# Mutants of a minibinder against an Actinomadura CHRD domain-containing protein

The target was a CHRD domain-containing protein from Actinomadura.

Target sequence: MPLRFDGLYAEQGQTYTSFLRFFPTGEGMSASVEHDLPLEETVVSVASWLLPDHPHASRGPYSVEGNVLSFDATSKEGMVEYLGVIAPHGMELCLHSHSHINGHRAYGVYRYQRLSAS

Starting binder sequence: SAEEVRAEFRERLRDLIAFLIRNEGVDKLKLRQDVAPERAAVLAGEVTLLVTVDGRVYEGRVRVEPAEDNPNHIDIAIRIRNLSGGALQ

Modelled complex:
Amino acid sequence: MPLRFDGLYAEQGQTYTSFLRFFPTGEGMSASVEHDLPLEETVVSVASWLLPDHPHASRGPYSVEGNVLSFDATSKEGMVEYLGVIAPHGMELCLHSHSHINGHRAYGVYRYQRLSAS
Amino acid sequence: SAEEVRAEFRERLRDLIAFLIRNEGVDKLKLRQDVAPERAAVLAGEVTLLVTVDGRVYEGRVRVEPAEDNPNHIDIAIRIRNLSGGALQ
Repeated sequence: MPLRFDGLYAEQGQTYTSFLRFFPTGEGMSASVEHDLPLEETVVSVASWLLPDHPHASRGPYSVEGNVLSFDATSKEGMVEYLGVIAPHGMELCLHSHSHINGHRAYGVYRYQRLSAS
Repeated sequence: SAEEVRAEFRERLRDLIAFLIRNEGVDKLKLRQDVAPERAAVLAGEVTLLVTVDGRVYEGRVRVEPAEDNPNHIDIAIRIRNLSGGALQ
């Protein structure tokens, strides 16, 4: 069970946190939000609107082969490609991202944030 | 054209605001989005949108600006207020 679906994967920056969310349907979603609250509260907030029918967030297919994750997130602005590895038990994603929107490339570690852990 | 780009973007913002209202998740949200180098200036600005959901009128104030620390991004700040006298849920 390498990829987890009961939470969000978060990569914390200085001002913004980038979130990835995956669904058993084979679709993933991506959004970056300003964190003005503790991460736990931000995760709950993002989970309430980062949903498959979201009209604005980047979304697209993902695939998993072994521990390798490939995810293409498309918005009206264009596509961002993610490629990398799933850590044991799906607790982290170590991903390279390549934006076809502006050519930007980055490496990030996205840590699992369980939703509804109360 | 620039006018068409702004109009399409504003329609997507109306859809997003309506979506946020229906899901009762947030009354304010700041998103960061990848942008083509020249589109940030076209999209930048402040707009106030009126959105009706289930017979109630909401005000969405939206500010778009290039990200301070990364020219490849825009920041989209949204604040939603229920004009019908109720608190946003």

All structures and changes in binding described here were predicted, not measured.

## K30W and V35T

Introducing K30W and V35T gave much looser predicted binding than that of the starting design. Binder Lys30, in strand 1, had formed a backbone hydrogen bond and a salt bridge with target Glu34, while loop residue Val35 had made a backbone hydrogen bond to target Asn102. The mutant could not be placed reliably, and neither mutation could be blamed alone.

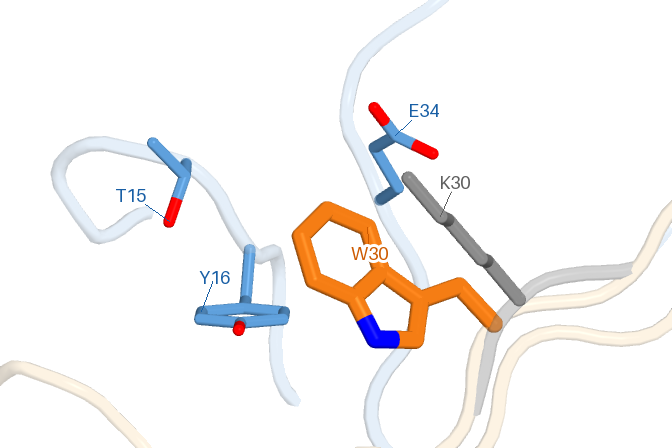
K30W near target Thr15, Tyr16 and Glu34, with the old side chain in gray, the new one in orange and target residues in blue. Throughout, dashed lines are the polar contacts of just the one model drawn; the text counts only contacts that most of the models share.

## L20E

The affinity of the L20E mutant was estimated to be far lower than that of the starting design. Binder Leu20, in helix 1, had rested against target Trp49, and no dependable complex emerged with glutamate there. A carboxylate is costly to remove from water and was probably a poor partner for the indole ring.

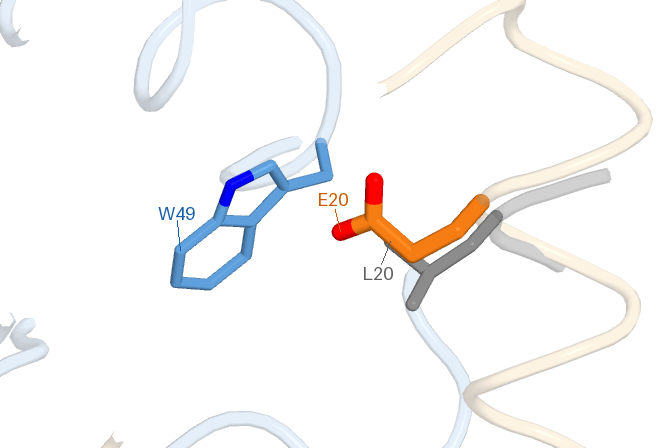
L20E beside target Trp49.

## F19S and L31I

When F19S and L31I were introduced, the modelled complex was weaker. Binder Phe19, in helix 1, had covered target Trp49, Leu51, Asp53, His54 and Pro55, of which serine kept only Pro55. In strand 1, binder residue 31 exchanged target Trp49 for Val33. New contacts from binder Asn23 to target Ser48 and Trp49 apparently did not make up for the lost packing.

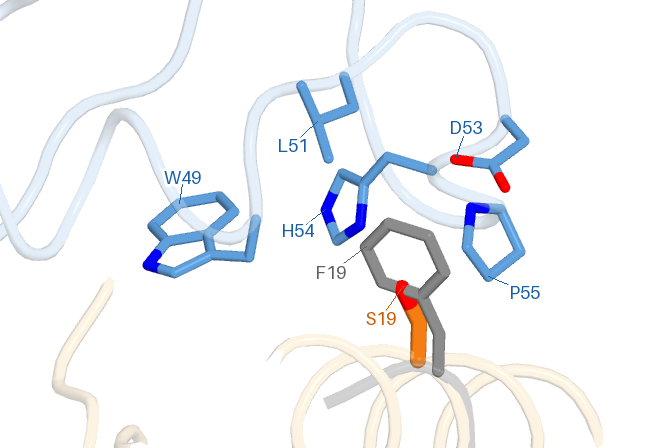
F19S with target Trp49, Leu51, Asp53, His54 and Pro55.

## L20A

The L20A interface was predicted to be far worse than that of the starting design, and its geometry was uncertain. Alanine adds no charge but is much shorter than leucine. Together with L20E, this suggested that binder position 20 needed enough nonpolar bulk to reach target Trp49.

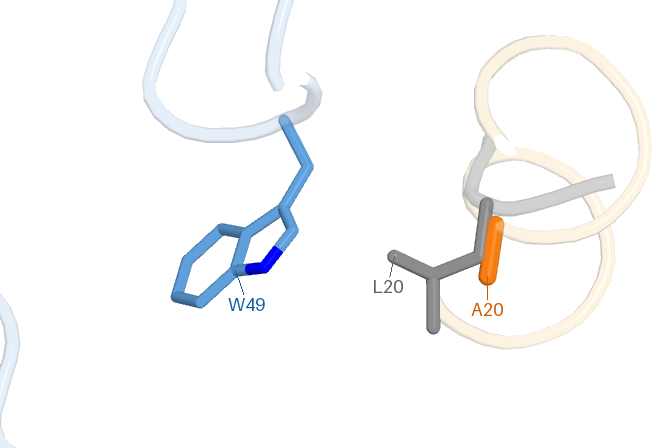
L20A beside target Trp49.

## E8Y

Mutant E8Y was classed as lowering predicted affinity. Binder Glu8, in helix 1, had formed a salt bridge with target Lys76, whereas tyrosine only lay against that lysine. The salt bridge between binder Arg12 and target Glu77 also disappeared, so the cost may have reflected poorer charge pairing across this patch.

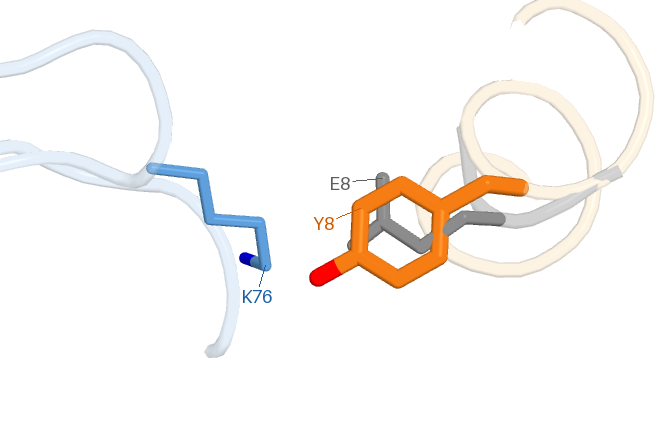
E8Y beside target Lys76.

## R32I

Introducing R32I left predicted binding steady. In binder strand 1, isoleucine kept the arginine's contact with target Tyr16 and its backbone hydrogen bond to Ser32, and added packing against Ser32 and Val33. Binder His73 also reached target Tyr16.

These gains may have been offset elsewhere: binder Glu8 and Lys28 lost their salt bridges to target Lys76 and Asp36, respectively, and binder Asp75 lost its hydrogen bond to target Tyr16. The mutation was not kept.

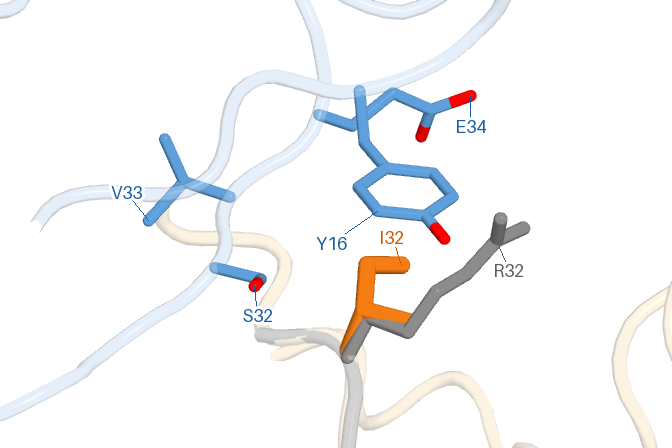
R32I with target Tyr16, Ser32, Val33 and Glu34.

## K30E and D34F

With K30E and D34F, affinity was estimated to be far below that of the starting design, and no reliable binding mode was found. K30E reversed the charge facing target Glu34, while D34F replaced a strand 1 aspartate that had hydrogen-bonded to target Ser99 and touched Ile101. Charge repulsion and crowding of a polar site were both plausible, but could not be separated.

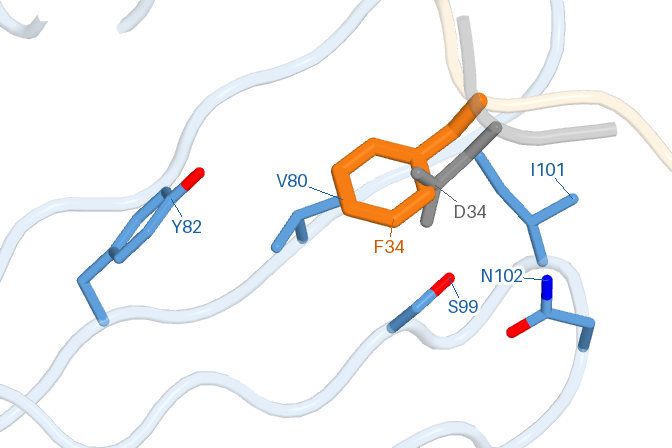
D34F with target Val80, Tyr82, Ser99, Ile101 and Asn102.

## D15Y and R32Q

When D15Y and R32Q were introduced, the complex was predicted to be weaker. Binder Asp15, in helix 1, had touched target Pro55, and binder Arg32 had lain against target Tyr16 while pairing with the Ser32 backbone. The mutant's placement was too uncertain for its contacts to explain the result.

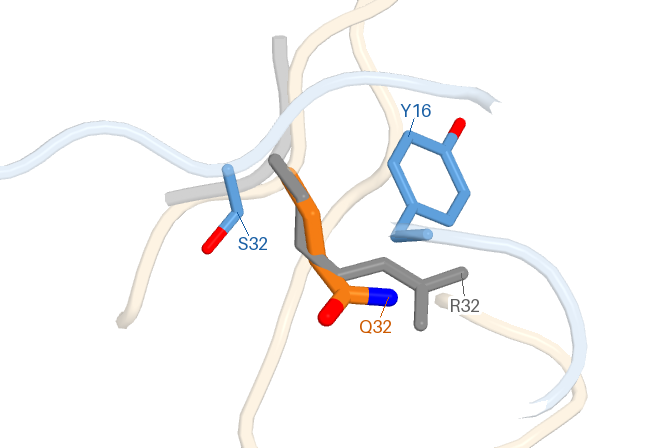
R32Q with target Tyr16 and Ser32.

## N23Y

The N23Y interface was predicted to be about as good as that of the starting design. Binder Asn23, in helix 1, had only grazed target Ser48 and Leu51, whereas tyrosine packed against target Asp53 and hydrogen-bonded to it. Binder Glu24 gained contact with target Ser48, but binder Phe19 lost target Leu51. The changes appeared to balance, and the mutation was not kept.

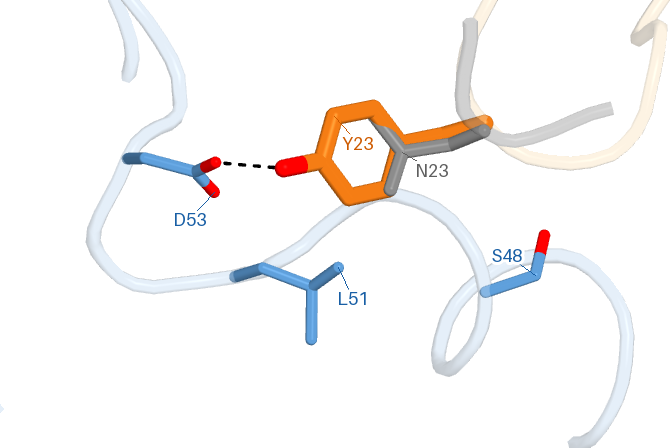
N23Y with target Ser48, Leu51 and Asp53.

## L16F

Mutant L16F was classed as greatly enhancing predicted affinity. Binder Leu16, in helix 1, had touched target His54, and phenylalanine reached Trp49 as well. The larger ring probably filled the space by these aromatic side chains more completely.

The gain came although binder Glu8 traded its salt bridge with target Lys76 for simple packing and binder Lys28 lost its bridge to target Asp36, suggesting that neither bridge was essential. This mutant became the best design so far, and L16F was carried forward.

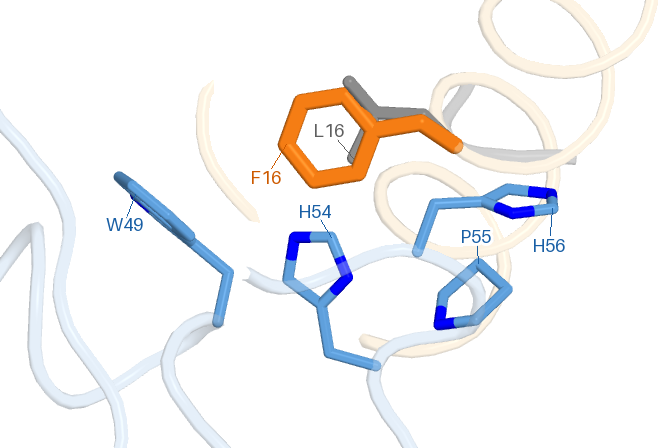
L16F with target Trp49, His54, Pro55 and His56.

## F19S

Introducing F19S into the L16F design gave much looser predicted binding. Binder Phe19 had spanned target Trp49, Leu51, Asp53, His54 and Pro55, but serine merely brushed His54. Binder Glu8 also lost contact with target Lys76. Tested without L31I, the mutation pointed to a need for a broad nonpolar side chain at position 19, even with binder Phe16 nearby.

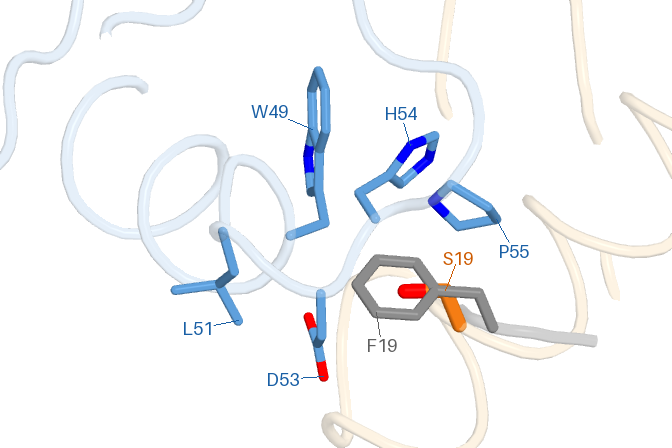
F19S with target Trp49, Leu51, Asp53, His54 and Pro55.

## R12N and V35M

The affinity of the mutant carrying R12N and V35M was estimated to be lower than that of the best design so far. In helix 1, binder Asn12 still touched target His56 and Lys76 but lacked the arginine's salt bridge to Glu77. Binder Met35 lay against target Glu77, giving up the valine's backbone hydrogen bond to Asn102.

Binder Glu8 regained its bridge to target Lys76 in place of packing, and binder Arg39 added packing against target Glu77. Either lost polar interaction may have outweighed these gains.

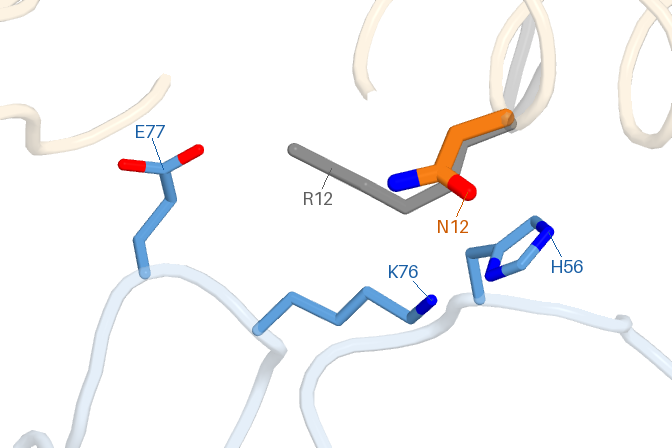
R12N with target His56, Lys76 and Glu77.

## L29D

When L29D was introduced, the computed complex was far weaker and had no trustworthy arrangement. Binder Leu29, in strand 1, had packed against target Trp49. As with L20E, replacing a leucine beside this ring with an acid probably removed hydrophobic contact and put a charge in unfavorable surroundings.

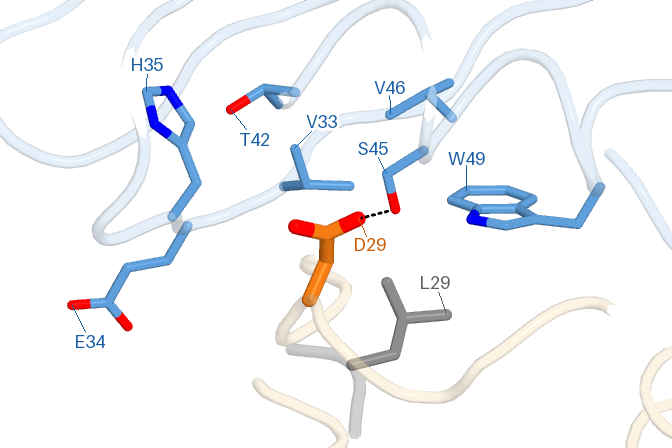
L29D with nearby target residues, including Val33, Ser45, Val46 and Trp49.

## K30R

The K30R interface was predicted to be on a par with that of the best design so far. Like lysine, arginine at binder position 30 packed against target Glu34 and formed both the backbone hydrogen bond and the salt bridge. Either long, positive side chain seemed suitable, and lysine was retained.

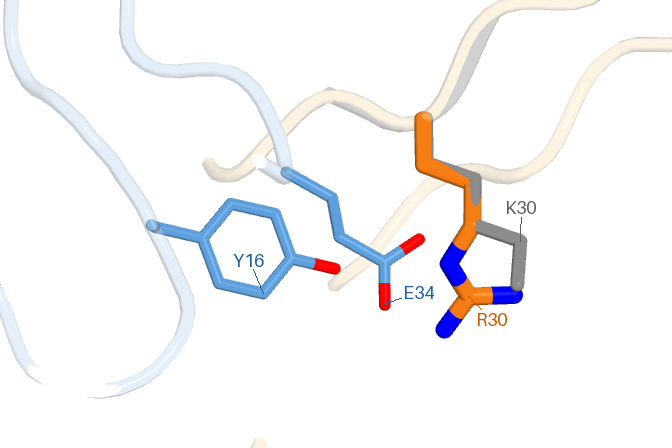
K30R with target Tyr16 and Glu34.

## G25A

Mutant G25A was classed as enhancing predicted affinity. Gly25, in a binder loop, had made no persistent contact with the target. Alanine touched target Ser48 and Trp49, and neighboring binder Val26 also came against that tryptophan. The added methyl group probably extended the hydrophobic cluster and may have steadied the loop. G25A was carried forward with L16F.

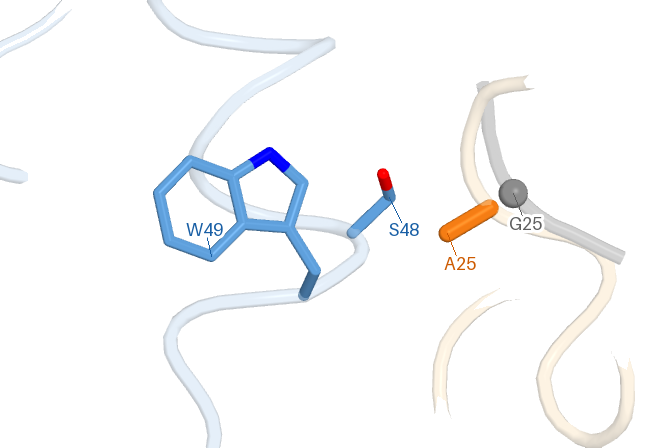
G25A with target Ser48 and Trp49.

## N23K and H73F

Introducing N23K and H73F gave tighter predicted binding. Binder Asn23 had made only glancing contacts, whereas lysine lay along target Leu51 and formed a salt bridge with Asp53. In strand 4, binder Phe73 packed against target His104, where the original histidine had no lasting contact. Binder Asp34 gained a hydrogen bond to target Asn102, while binder Phe19 lost target Leu51.

The charge pair and the aromatic contact could each have helped, but neither mutation was tested alone. Both were carried forward.

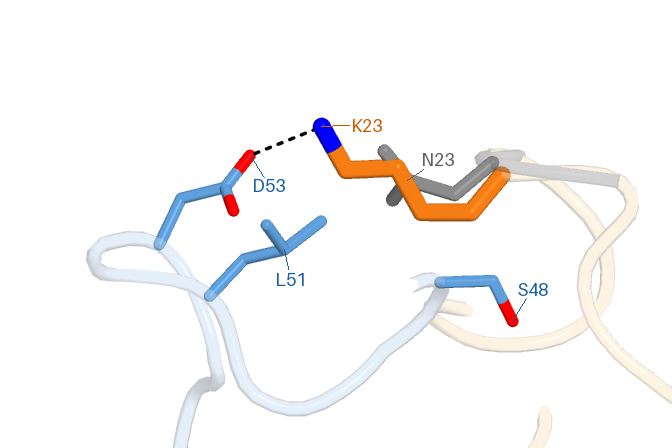
N23K with target Ser48, Leu51 and Asp53.

## N72L

The affinity of the N72L mutant was estimated to be close to that of the best design so far. At this binder loop position, both residues packed against target Asn102 and His104 and made a backbone hydrogen bond to Asn102. The binder's side-chain amide therefore seemed dispensable, but the mutation was not kept.

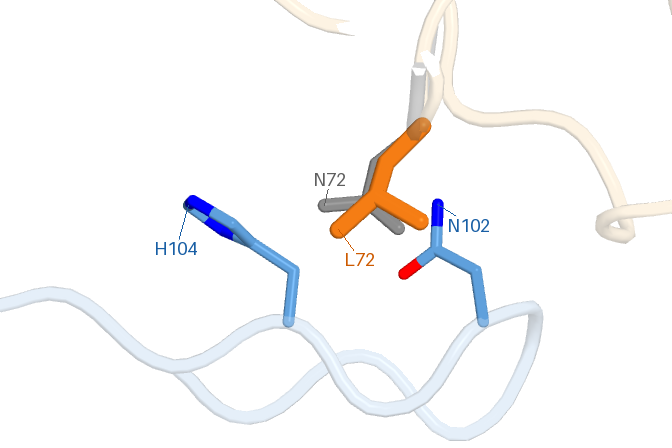
N72L with target Asn102 and His104.

## D34Q

When D34Q was introduced, the predicted strength of the complex was essentially unchanged. Glutamine at binder position 34 preserved the hydrogen bonds to target Ser99 and Asn102 but lost contact with Ile101. Hydrogen bonding thus appeared to matter more here than negative charge. Aspartate was retained.

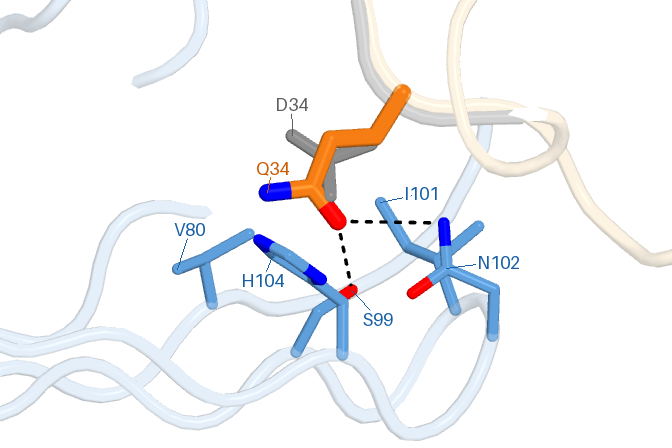
D34Q with target Val80, Ser99, Ile101, Asn102 and His104.

## D15A

The D15A interface was predicted to be about equal to that of the best design so far. In that design, binder Asp15 touched target Pro55 and His56 and hydrogen-bonded to His56. Alanine kept only the Pro55 contact, suggesting that the hydrogen bond brought little net benefit. The mutation was not kept.

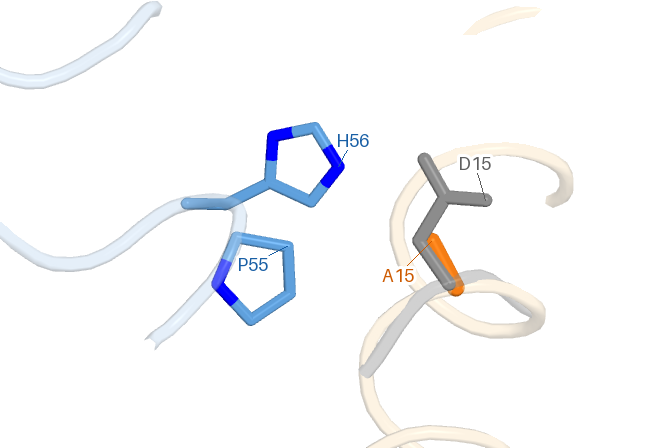
D15A with target Pro55 and His56.

## L16F, N23K, G25A and H73F combined

The best design overall carried L16F, N23K, G25A and H73F. It was predicted to bind far better than the starting design, and its interface was modelled with confidence.

Final binder sequence: SAEEVRAEFRERLRDFIAFLIRKEAVDKLKLRQDVAPERAAVLAGEVTLLVTVDGRVYEGRVRVEPAEDNPNFIDIAIRIRNLSGGALQ

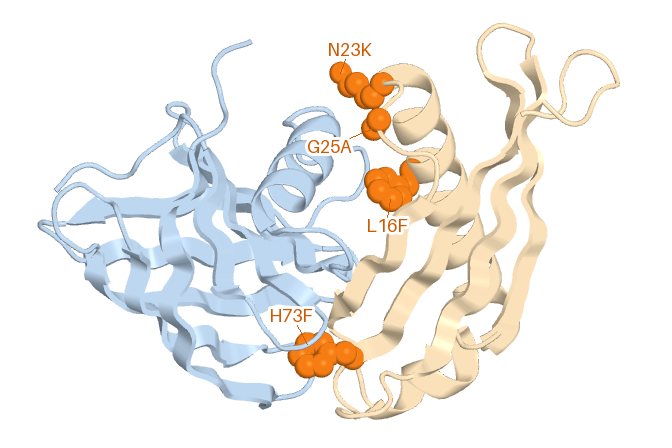
The whole final complex, with the target in pale blue, the binder in pale orange and side chains that differ from the start as orange spheres.

## What the predictions favored

Above all, the predictions favored hydrophobic packing around target Trp49 and His54. The binder supplied this through phenylalanines at positions 16 and 19, leucines at 20 and 29, and alanine at 25, with Val26 and Leu31 completing the cluster.

Along strand 1, binder residues 30 and 32 paired with the backbone of target Glu34 and Ser32. Position 30 suited lysine or arginine, although its salt bridge was absent from the final model. Position 32 accepted arginine or isoleucine, and position 34 suited aspartate or glutamine as a hydrogen-bond partner for target Ser99 and Asn102.

Around this core, the favored design retained binder Glu8 beside target Lys76 and paired binder Arg12 and Arg39 with target Glu77. Binder Lys23 against target Asp53 and binder Phe73 against target His104 were favored as a pair. Binder positions 15 and 72 tolerated alanine and leucine, respectively.

The predictions argued most clearly against serine at binder position 19, a small or acidic residue at 20, and an acid at 29, and less strongly against tyrosine at 8. The combinations K30W with V35T, K30E with D34F, D15Y with R32Q, and R12N with V35M were also disfavored, although the share of each mutation remained unresolved.